User: The target is a molybdenum ABC transporter ATP-binding protein from an unclassified Campylobacter, possibly just one domain of it, and the binder is a nanobody.

Target sequence: MNVLAGKILSFHHKDEIFLVKVELERGEIFNVLMLDFPSLHAKLNSNIELLFKEDELILSSKEVLLGVENKLSLEIQSFTKGAILSQVFFKDNLSALLSNEAFELLNLAPSQKIFGYIKPSDIMLKV

Starting nanobody: QVQLQESGGGLVQPGGSLRLSCAASGTFVKYHVLGWYRQAPGKERELVASIDSDDETNYAESVEGRFTISRDNVKNTLYLQMNSLKPEDTAMYYCRDFDKKSWGQGTQVTVSS

Predicted starting complex, target first:
Amino acid sequence: MNVLAGKILSFHHKDEIFLVKVELERGEIFNVLMLDFPSLHAKLNSNIELLFKEDELILSSKEVLLGVENKLSLEIQSFTKGAILSQVFFKDNLSALLSNEAFELLNLAPSQKIFGYIKPSDIMLKV
Amino acid sequence: QVQLQESGGGLVQPGGSLRLSCAASGTFVKYHVLGWYRQAPGKERELVASIDSDDETNYAESVEGRFTISRDNVKNTLYLQMNSLKPEDTAMYYCRDFDKKSWGQGTQVTVSS
């Protein structure tokens, strides 16, 4: 589970669906789509954690335009290769989980800078 | 070079009103996430109002119902209308563009009887 810390910048909703904007401590502004934001009792300036799975972090060796607005600039520290899956470890205790085939396609190296993308709906908020 | 310039601060009696302006140059603030912060002496800078790319606004509890943030995309300017001012609203007020990570120089608001 990846964890990023941030503060609530804004939120608004239509019906039960909330769009929450969070400024990460890292400096990025992330969008989060969620159904049950009021149950968190969070407000403007609330400290909050963003949680997402390692296999929800989509990696690209190049900066690309996607239909996903949440982007991280990442620096590779290490990686491990298992029987089916490979794990890539980044600075700030972040990691991504890929199939071995996908991992080989990226041709990654330690200290390499790459990009990670996360869908707003794949993020959970925790107070 | 992005520049943000606040204006409209001053001395006002409790219960009064002021309108702060933040003129931007070197960027267009349309669709940016923008905010007003304030810093009272000896306190940390706090976000009091924000406006997002969809023009949705949010306010800190201490100012809700009294302050209104707005944006004029033609003039490339952010505003803060402050009504029913209280002595605790005395602070240096800063505008911020979150997309450009830029700050203005600030404008002083002093609420004193």
């Amino acid at each position: 589970m990846n964890v990023l810390a941030g503060k609530i910048l804004s939120f608004h909703h239509k019906d039960e669906i909330f769009l929450v904007k969070v400024e990460l401590e890292r400096g990025e502004i992330f969008n989060v789509l969620m159904l049950d934001f009021p149950s968190l009792h969070a407000k403007l300036n609330s400290n909050i954690e963003l949680l997402f799975k390692e296999d929800e972090l989509i990696l690209s060796s190049k900066e690309v335009l996607l239909g996903v607005e949440n982007k991280l600039s990442l620096e590779i520290q290490s990686f491990t290769k298992g029987a089916i899956l490979s794990q890539v470890f980044f600075k700030d205790n972040l990691s991504a989980l890929l199939s071995n085939e996908a991992f080989e396609l990226l041709n990654l190296a330690p200290s390499q800078k790459i990009f990670g993308y996360i869908k707003p709906s794949d993020i959970m908020l925790k107070v | 070079q992005v520049q943000l310039q606040e204006s409209g601060g001053g001395l006002v009696q409790p219960g009064g009103s002021l309108r702060l302006s933040c003129a931007a140059s070197g960027t267009f603030v349309k669709y940016h996430v923008l905010g007003w912060y304030r810093q009272a002496p000896g306190k940390e800078r706090e976000l009091v109002a924000s406006i997002d790319s969809d023009d949705e606004t949010n306010y800190a509890e201490s100012v809700e119902g009294r302050f209104t943030i707005s944006r004029d995309n033609v003039k490339n300017t952010l505003y803060l209308q402050m009504n029913s001012l209280k002595p605790e609203d005395t602070a240096m007020y800063y505008c911020r563009d979150f997309d450009k990570k830029s700050w203005g120089q600030g404008t002083q608001v002093t609420v004193s009887s």

Where do they meet?

Model: The site covers target strand residues Leu9 to His12, Lys21, Glu23, Ile29 and Asn45, plus Lys43 and Leu44 in a loop. The nanobody reaches it with all three CDR loops and part of its framework. Numbering is sequential along each chain, not an antibody scheme. All structures and effects on binding here are computed, not measured, and may be mistaken.

User: Take the starting nanobody as the working design. What happens with tryptophan in place of Ser50, proline in place of Asp52 and aspartate in place of Glu56, all in CDR2?

Model: The design scores far below the start, with no reliable pose. Originally, Ser50 hydrogen-bonds to the backbone of target Leu9, while Asp52 hydrogen-bonds to target His12 and Glu56 rests against it. Tryptophan may be too bulky, and proline cannot make aspartate's bond, but their effects are inseparable here.

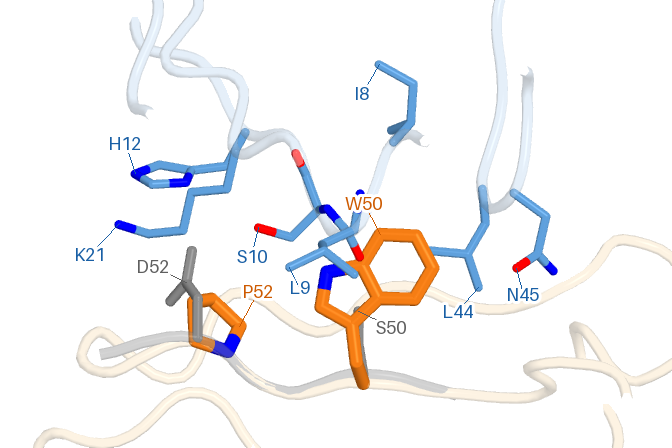
Tryptophan in place of Ser50 and proline in place of Asp52, overlaid on the earlier pose near Leu9 and His12, with old side chains gray, new ones orange and target residues blue. In every panel, a dashed line is a polar contact in that particular model; the text goes by what most predictions agree on, which may be fewer bonds.

User: What about lysine in place of Ser50 and glycine in place of Phe98?

Model: Computed binding goes down sharply, and the placement becomes uncertain. Phe98, in CDR3, lies against target Leu9, Glu23 and Ile29. Glycine removes that ring while lysine puts a long, charged chain in serine's spot, and either could be responsible.

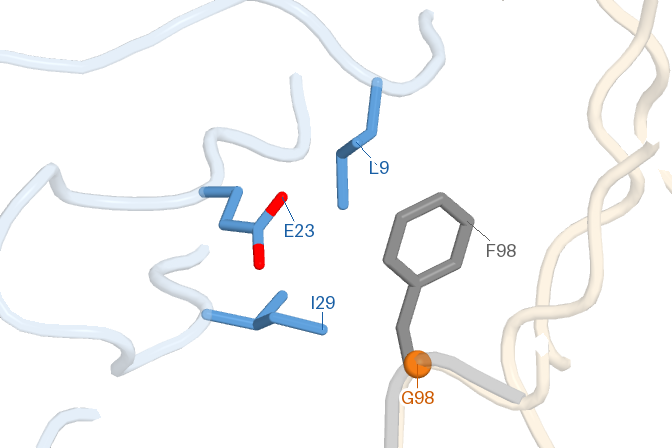
Glycine in place of Phe98, overlaid on the earlier pose beside target Leu9, Glu23 and Ile29.

User: And leucine in place of Asp52 with glutamine in place of Arg96?

Model: That is a large predicted loss, with no dependable pose. Arg96, in CDR3, forms a salt bridge with target Glu23, which neutral glutamine cannot do. Leucine likewise has no polar group to offer target His12.

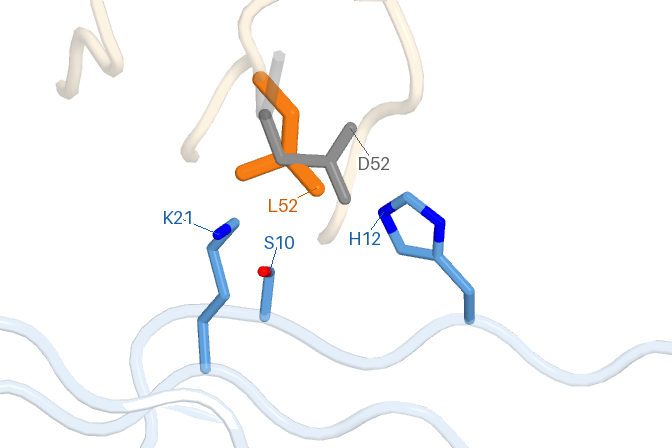
Leucine in place of Asp52, near target Ser10, His12 and Lys21.

User: How about asparagine in place of Ser50, glutamine in place of Asp52 and tyrosine in place of Phe98?

Model: It scores far below the start and does not dock convincingly. All three can hydrogen-bond, but each is larger than the residue it replaces, so the fit around target Leu9 and His12 may be tight.

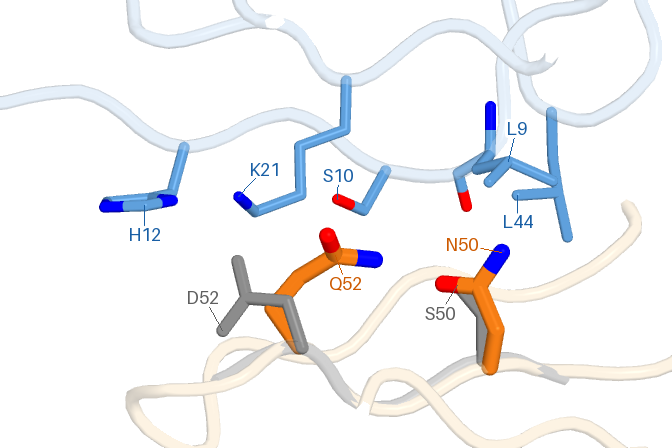
Glutamine in place of Asp52 and asparagine in place of Ser50, overlaid on the earlier pose near target Leu9 and His12.

User: What does threonine in place of Val33 do?

Model: It gives a predicted gain and becomes the working design. This CDR1 position touches target Lys21 before and after. Threonine keeps valine's branched shape and adds a hydroxyl, which may suit a charged neighbor. Elsewhere, binder Asn58 picks up contact with target Leu44, and binder Lys101 with target Ile29.

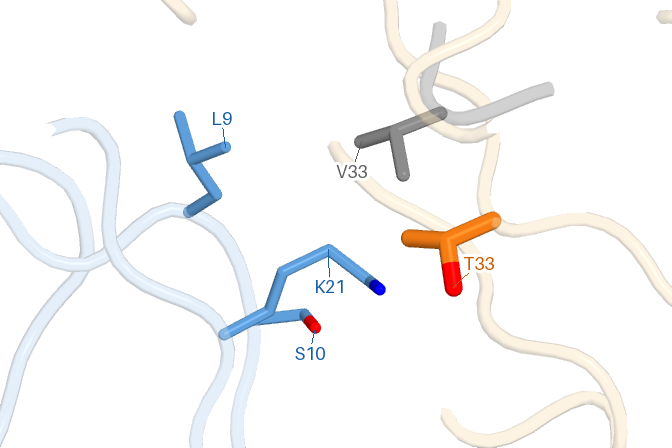
Threonine in place of Val33, near target Leu9, Ser10 and Lys21.

User: Next, phenylalanine in place of Tyr31 and glutamine in place of Lys101?

Model: Computed binding goes up, and both are carried forward. Position 31, in CDR1, has no lasting target contact either way, and Gln101, in CDR3, leans on target Ile29 as lysine did. A neutral side chain may suit that hydrophobic neighbor, but neither change can be credited separately.

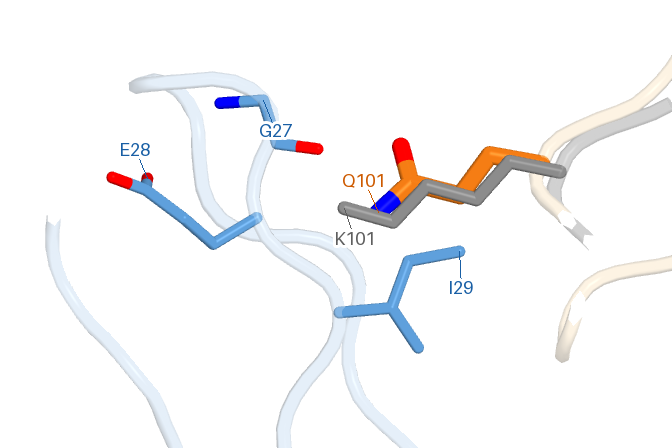
Glutamine in place of Lys101, beside target Gly27, Glu28 and Ile29.

User: What about glutamate in place of Asp54 and valine in place of Glu56?

Model: This scores below the working design. Position 54 still only grazes target His12, and valine rests on that ring as Glu56 did. However, a salt bridge in the working design, between Asp99 in CDR3 and target Lys21, disappears, which may explain the drop.

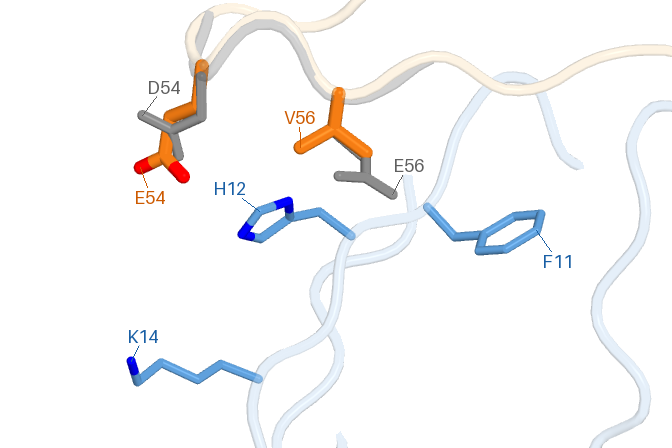
Valine in place of Glu56 and glutamate in place of Asp54, near target Phe11, His12 and Lys14.

User: And serine in place of Thr33, aspartate in place of Tyr59 and leucine in place of Arg96?

Model: The predicted loss is large, leaving no trustworthy pose. Leucine cannot pair with target Glu23, serine offers target Lys21 less surface, and aspartate puts a charge where Tyr59 brushed target Leu44. Both designs lacking Arg96 fare badly, though each has other changes.

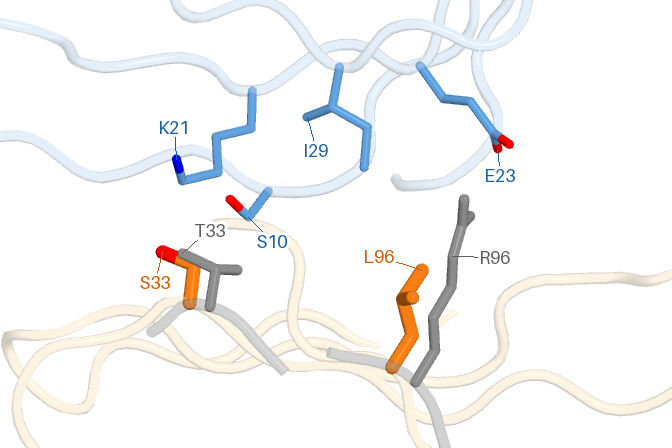
Serine in place of Thr33 and leucine in place of Arg96, near target Lys21 and Glu23.

User: How do isoleucine in place of Glu56 and arginine in place of Gln101 fare?

Model: Computed binding goes down steeply. Isoleucine keeps the contact with target His12, while arginine trades packing on target Ile29 for a hydrogen bond to the backbone of target Gly27. Binder Phe98 and Asp99 both lose contact with target Lys21, suggesting that the new bond comes at a cost to the rest of CDR3.

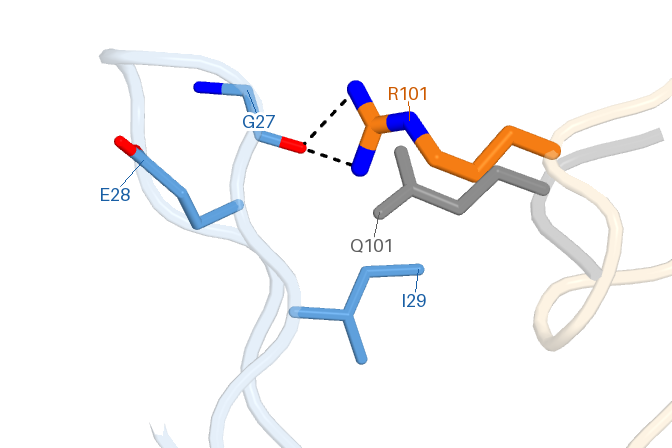
Arginine in place of Gln101, beside target Gly27, Glu28 and Ile29.

User: What about aspartate in place of His32 and glycine in place of Asp55?

Model: The pair scores above the working design and is kept. Neither position, in CDR1 and CDR2 respectively, touches the target consistently before or after, so contacts do not explain the gain. An effect on loop shape is possible.

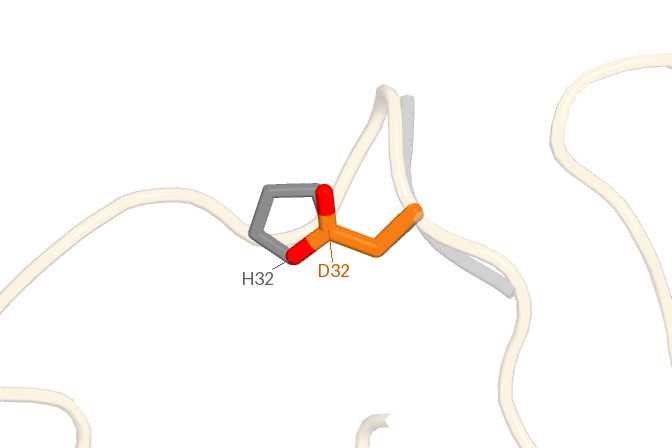
Aspartate in place of His32, with no target residue close enough to be drawn.

User: Now isoleucine in place of the binder's Val29, valine in place of Glu56 and asparagine in place of Asp99?

Model: Together they bring a predicted loss. Position 29, in CDR1, stays off the interface, and valine maintains the contact with target His12. Asparagine lacks aspartate's charge, and the salt bridge to target Lys21 dwindles to a glancing touch, the likeliest cause.

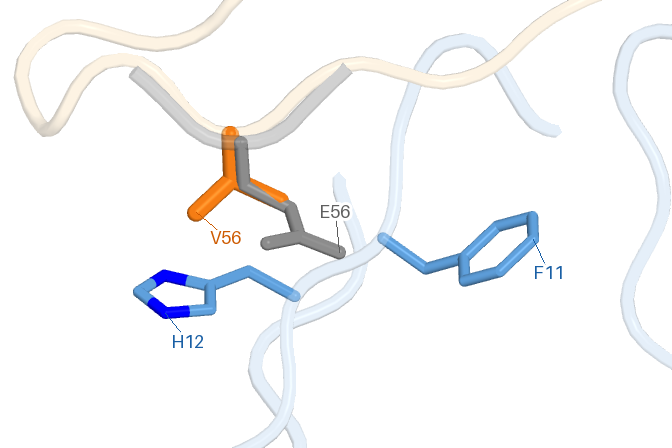
Valine in place of Glu56, beside target Phe11 and His12.

User: And serine in place of Asp54 with glutamate in place of Phe98?

Model: Computed binding goes down. Serine hydrogen-bonds to target His12, where Asp54 now packs, and binder Gln101 gains a bond to the backbone of target Gly27. But Phe98 covers target Leu9 and Lys21, and glutamate retains only Leu9. The added bonds apparently do not make up for the ring.

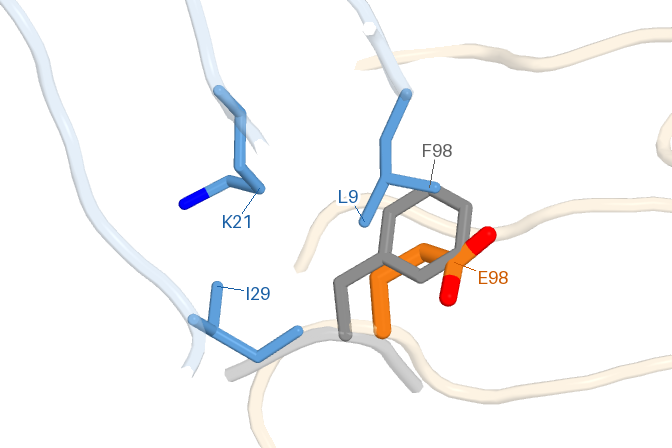
Glutamate in place of Phe98, near target Leu9, Lys21 and Ile29.

User: What does valine in place of Glu56 do alone?

Model: It scores about level with the working design, which stays as it is. Valine takes over the packing on target His12, although binder Asp52 loses its hydrogen bond there. Glutamate's charge seems dispensable, pointing to the accompanying changes in the earlier losses with this valine.

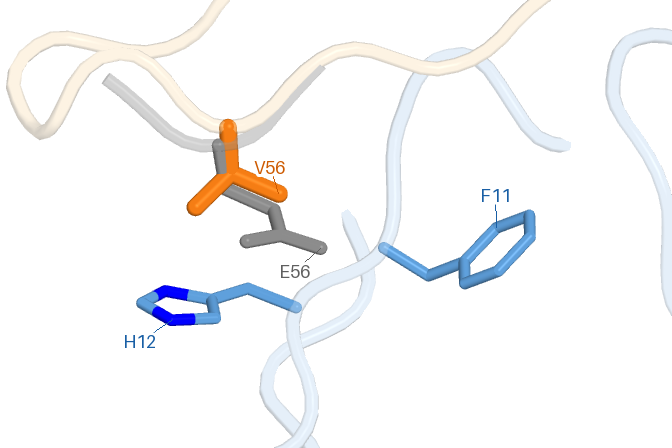
Valine in place of Glu56, next to target Phe11 and His12.

User: What about glutamine in place of Asp52, serine in place of Asp54 and tryptophan in place of Asn58?

Model: The design scores far below the working one, and its pose is unreliable. Asn58, in CDR2, hydrogen-bonds to the backbone of target Phe11 and nestles against Phe11 and Leu44. Tryptophan may not fit there, and both aspartates at target His12 are replaced too, so the cause is unresolved.

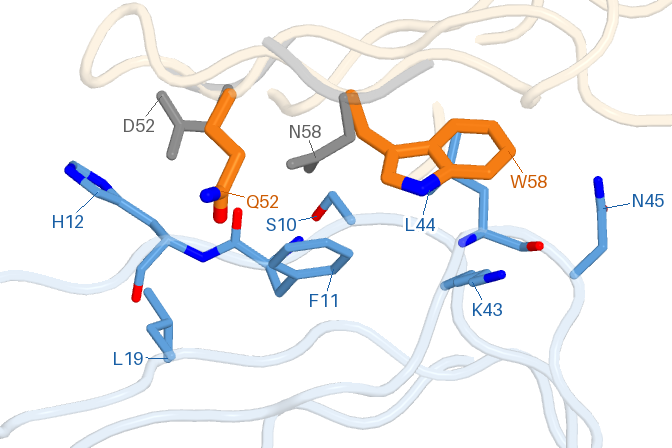
Tryptophan in place of Asn58 and glutamine in place of Asp52, overlaid on the earlier pose near target Phe11, His12 and Leu44.

User: How about isoleucine in place of the binder's Val29, valine in place of Glu56 and alanine in place of Thr57?

Model: This is a predicted gain, and all three enter the working design. Valine sits against target His12 as glutamate did, and positions 29 and 57 make no steady contact, so the reason is unclear. The first two changes also appeared with asparagine at 99, which adds to the suspicion that losing Asp99 hurt that design.

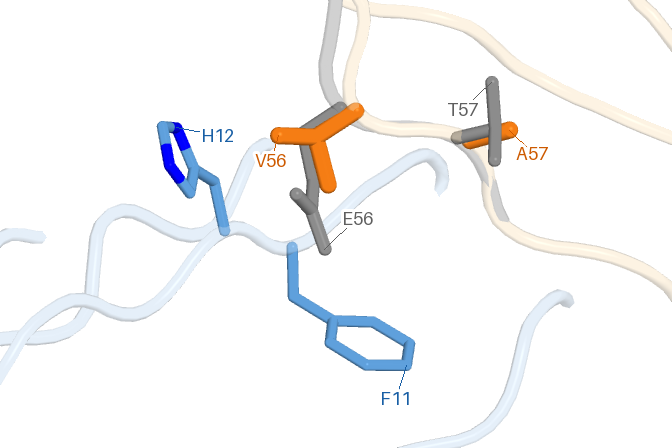
Valine in place of Glu56 and alanine in place of Thr57, near target Phe11 and His12.

User: And methionine in place of Ser50 with aspartate in place of Phe98?

Model: Computed binding goes down a long way, with no credible pose. Methionine lacks the hydroxyl that bonds to the backbone of target Leu9, and aspartate replaces the ring covering that leucine with a short, charged group. Both could contribute.

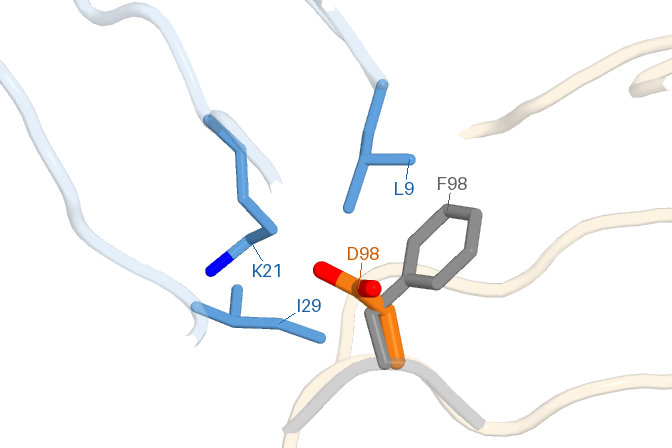
Aspartate in place of Phe98, overlaid on the earlier pose near target Leu9, Lys21 and Ile29.

User: What happens with tyrosine in place of Thr33?

Model: A large predicted loss follows. Tyrosine keeps the contact with target Lys21 and also reaches target Ser10. Binder Asp52 replaces Asp54 in packing on target His12, and framework Glu61 packs against target Lys43. The ring may push its neighbors into a poorer arrangement despite the added contacts.

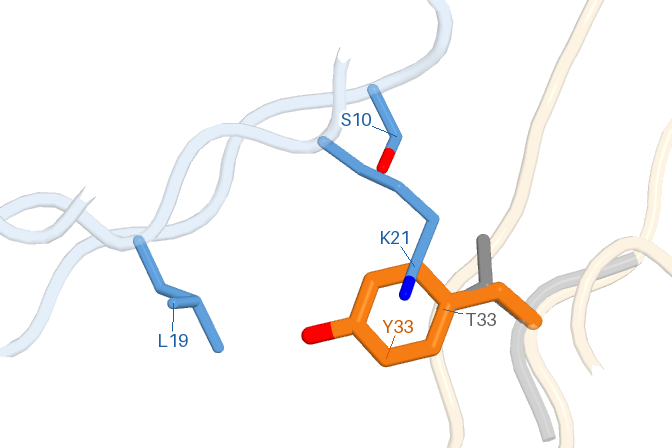
Tyrosine in place of Thr33, near target Ser10, Leu19 and Lys21.

User: What about glutamate in place of Phe98 by itself?

Model: It scores below the working design. Again the contact with target Leu9 remains, the one with target Lys21 goes, and binder Gln101 bonds to the backbone of target Gly27. Although glutamate's charge might seem to suit lysine, a ring covering the nonpolar parts of Leu9 and Lys21 appears more useful.

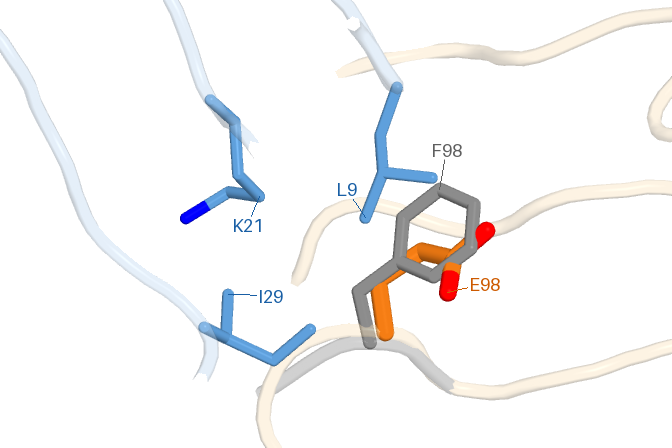
Glutamate in place of Phe98, beside target Leu9, Lys21 and Ile29.

User: And threonine in place of Ser50?

Model: Computed binding goes down heavily. Threonine preserves the hydrogen bond to the backbone of target Leu9 and adds packing on that residue, while binder Glu61 gains packing on target Lys43. No lost contact explains the result. Perhaps even one extra methyl crowds this spot, consistent with every larger residue tried here.

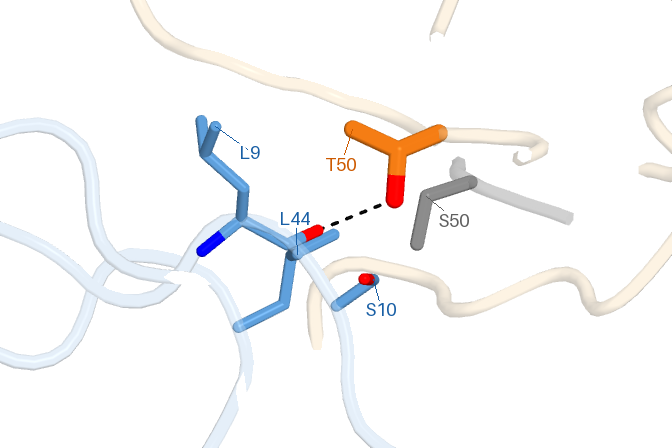
Threonine in place of Ser50, near target Leu9, Ser10 and Leu44.

User: Which design is best overall?

Model: The working design, with Ile29, Phe31, Asp32, Thr33, Gly55, Val56, Ala57 and Gln101. It scores far above the start, and its predicted interface is confident.

Final nanobody: QVQLQESGGGLVQPGGSLRLSCAASGTFIKFDTLGWYRQAPGKERELVASIDSDGVANYAESVEGRFTISRDNVKNTLYLQMNSLKPEDTAMYYCRDFDKQSWGQGTQVTVSS

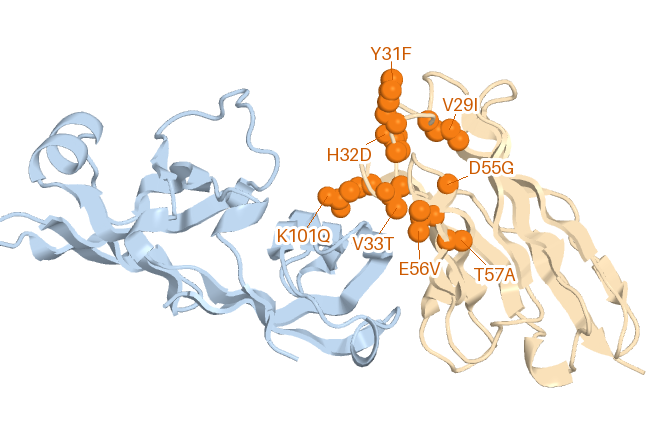
The whole final complex, with the target pale blue, the binder pale orange and side chains that differ from the start as orange spheres.

User: What does this target want from a binder?

Model: The predictions favor a small serine at 50 bonding to the backbone of target Leu9, a compact threonine at 33 against target Lys21, and phenylalanine at 98 covering both. These have the clearest support, from single changes.

Combined changes suggest keeping the salt bridges from Asp99 to target Lys21 and Arg96 to target Glu23, along with the hydrogen bonds from Asp52 to target His12 and Asn58 to the backbone of target Phe11. Asp54 and either valine or glutamate at 56 flank His12, and neutral Gln101 suits target Ile29. Two framework residues, never varied, complete the interface: Leu47 meets target Leu9, Leu44 and Asn45, and Glu61 pairs with target Lys43.

The predictions disfavor extra bulk at 33 or 50, an acid at 98 and, less certainly, arginine at 101 or neutral residues at 52, 96 and 99. At this site they favor preserving a close fit and its charge pairs over simply adding contacts.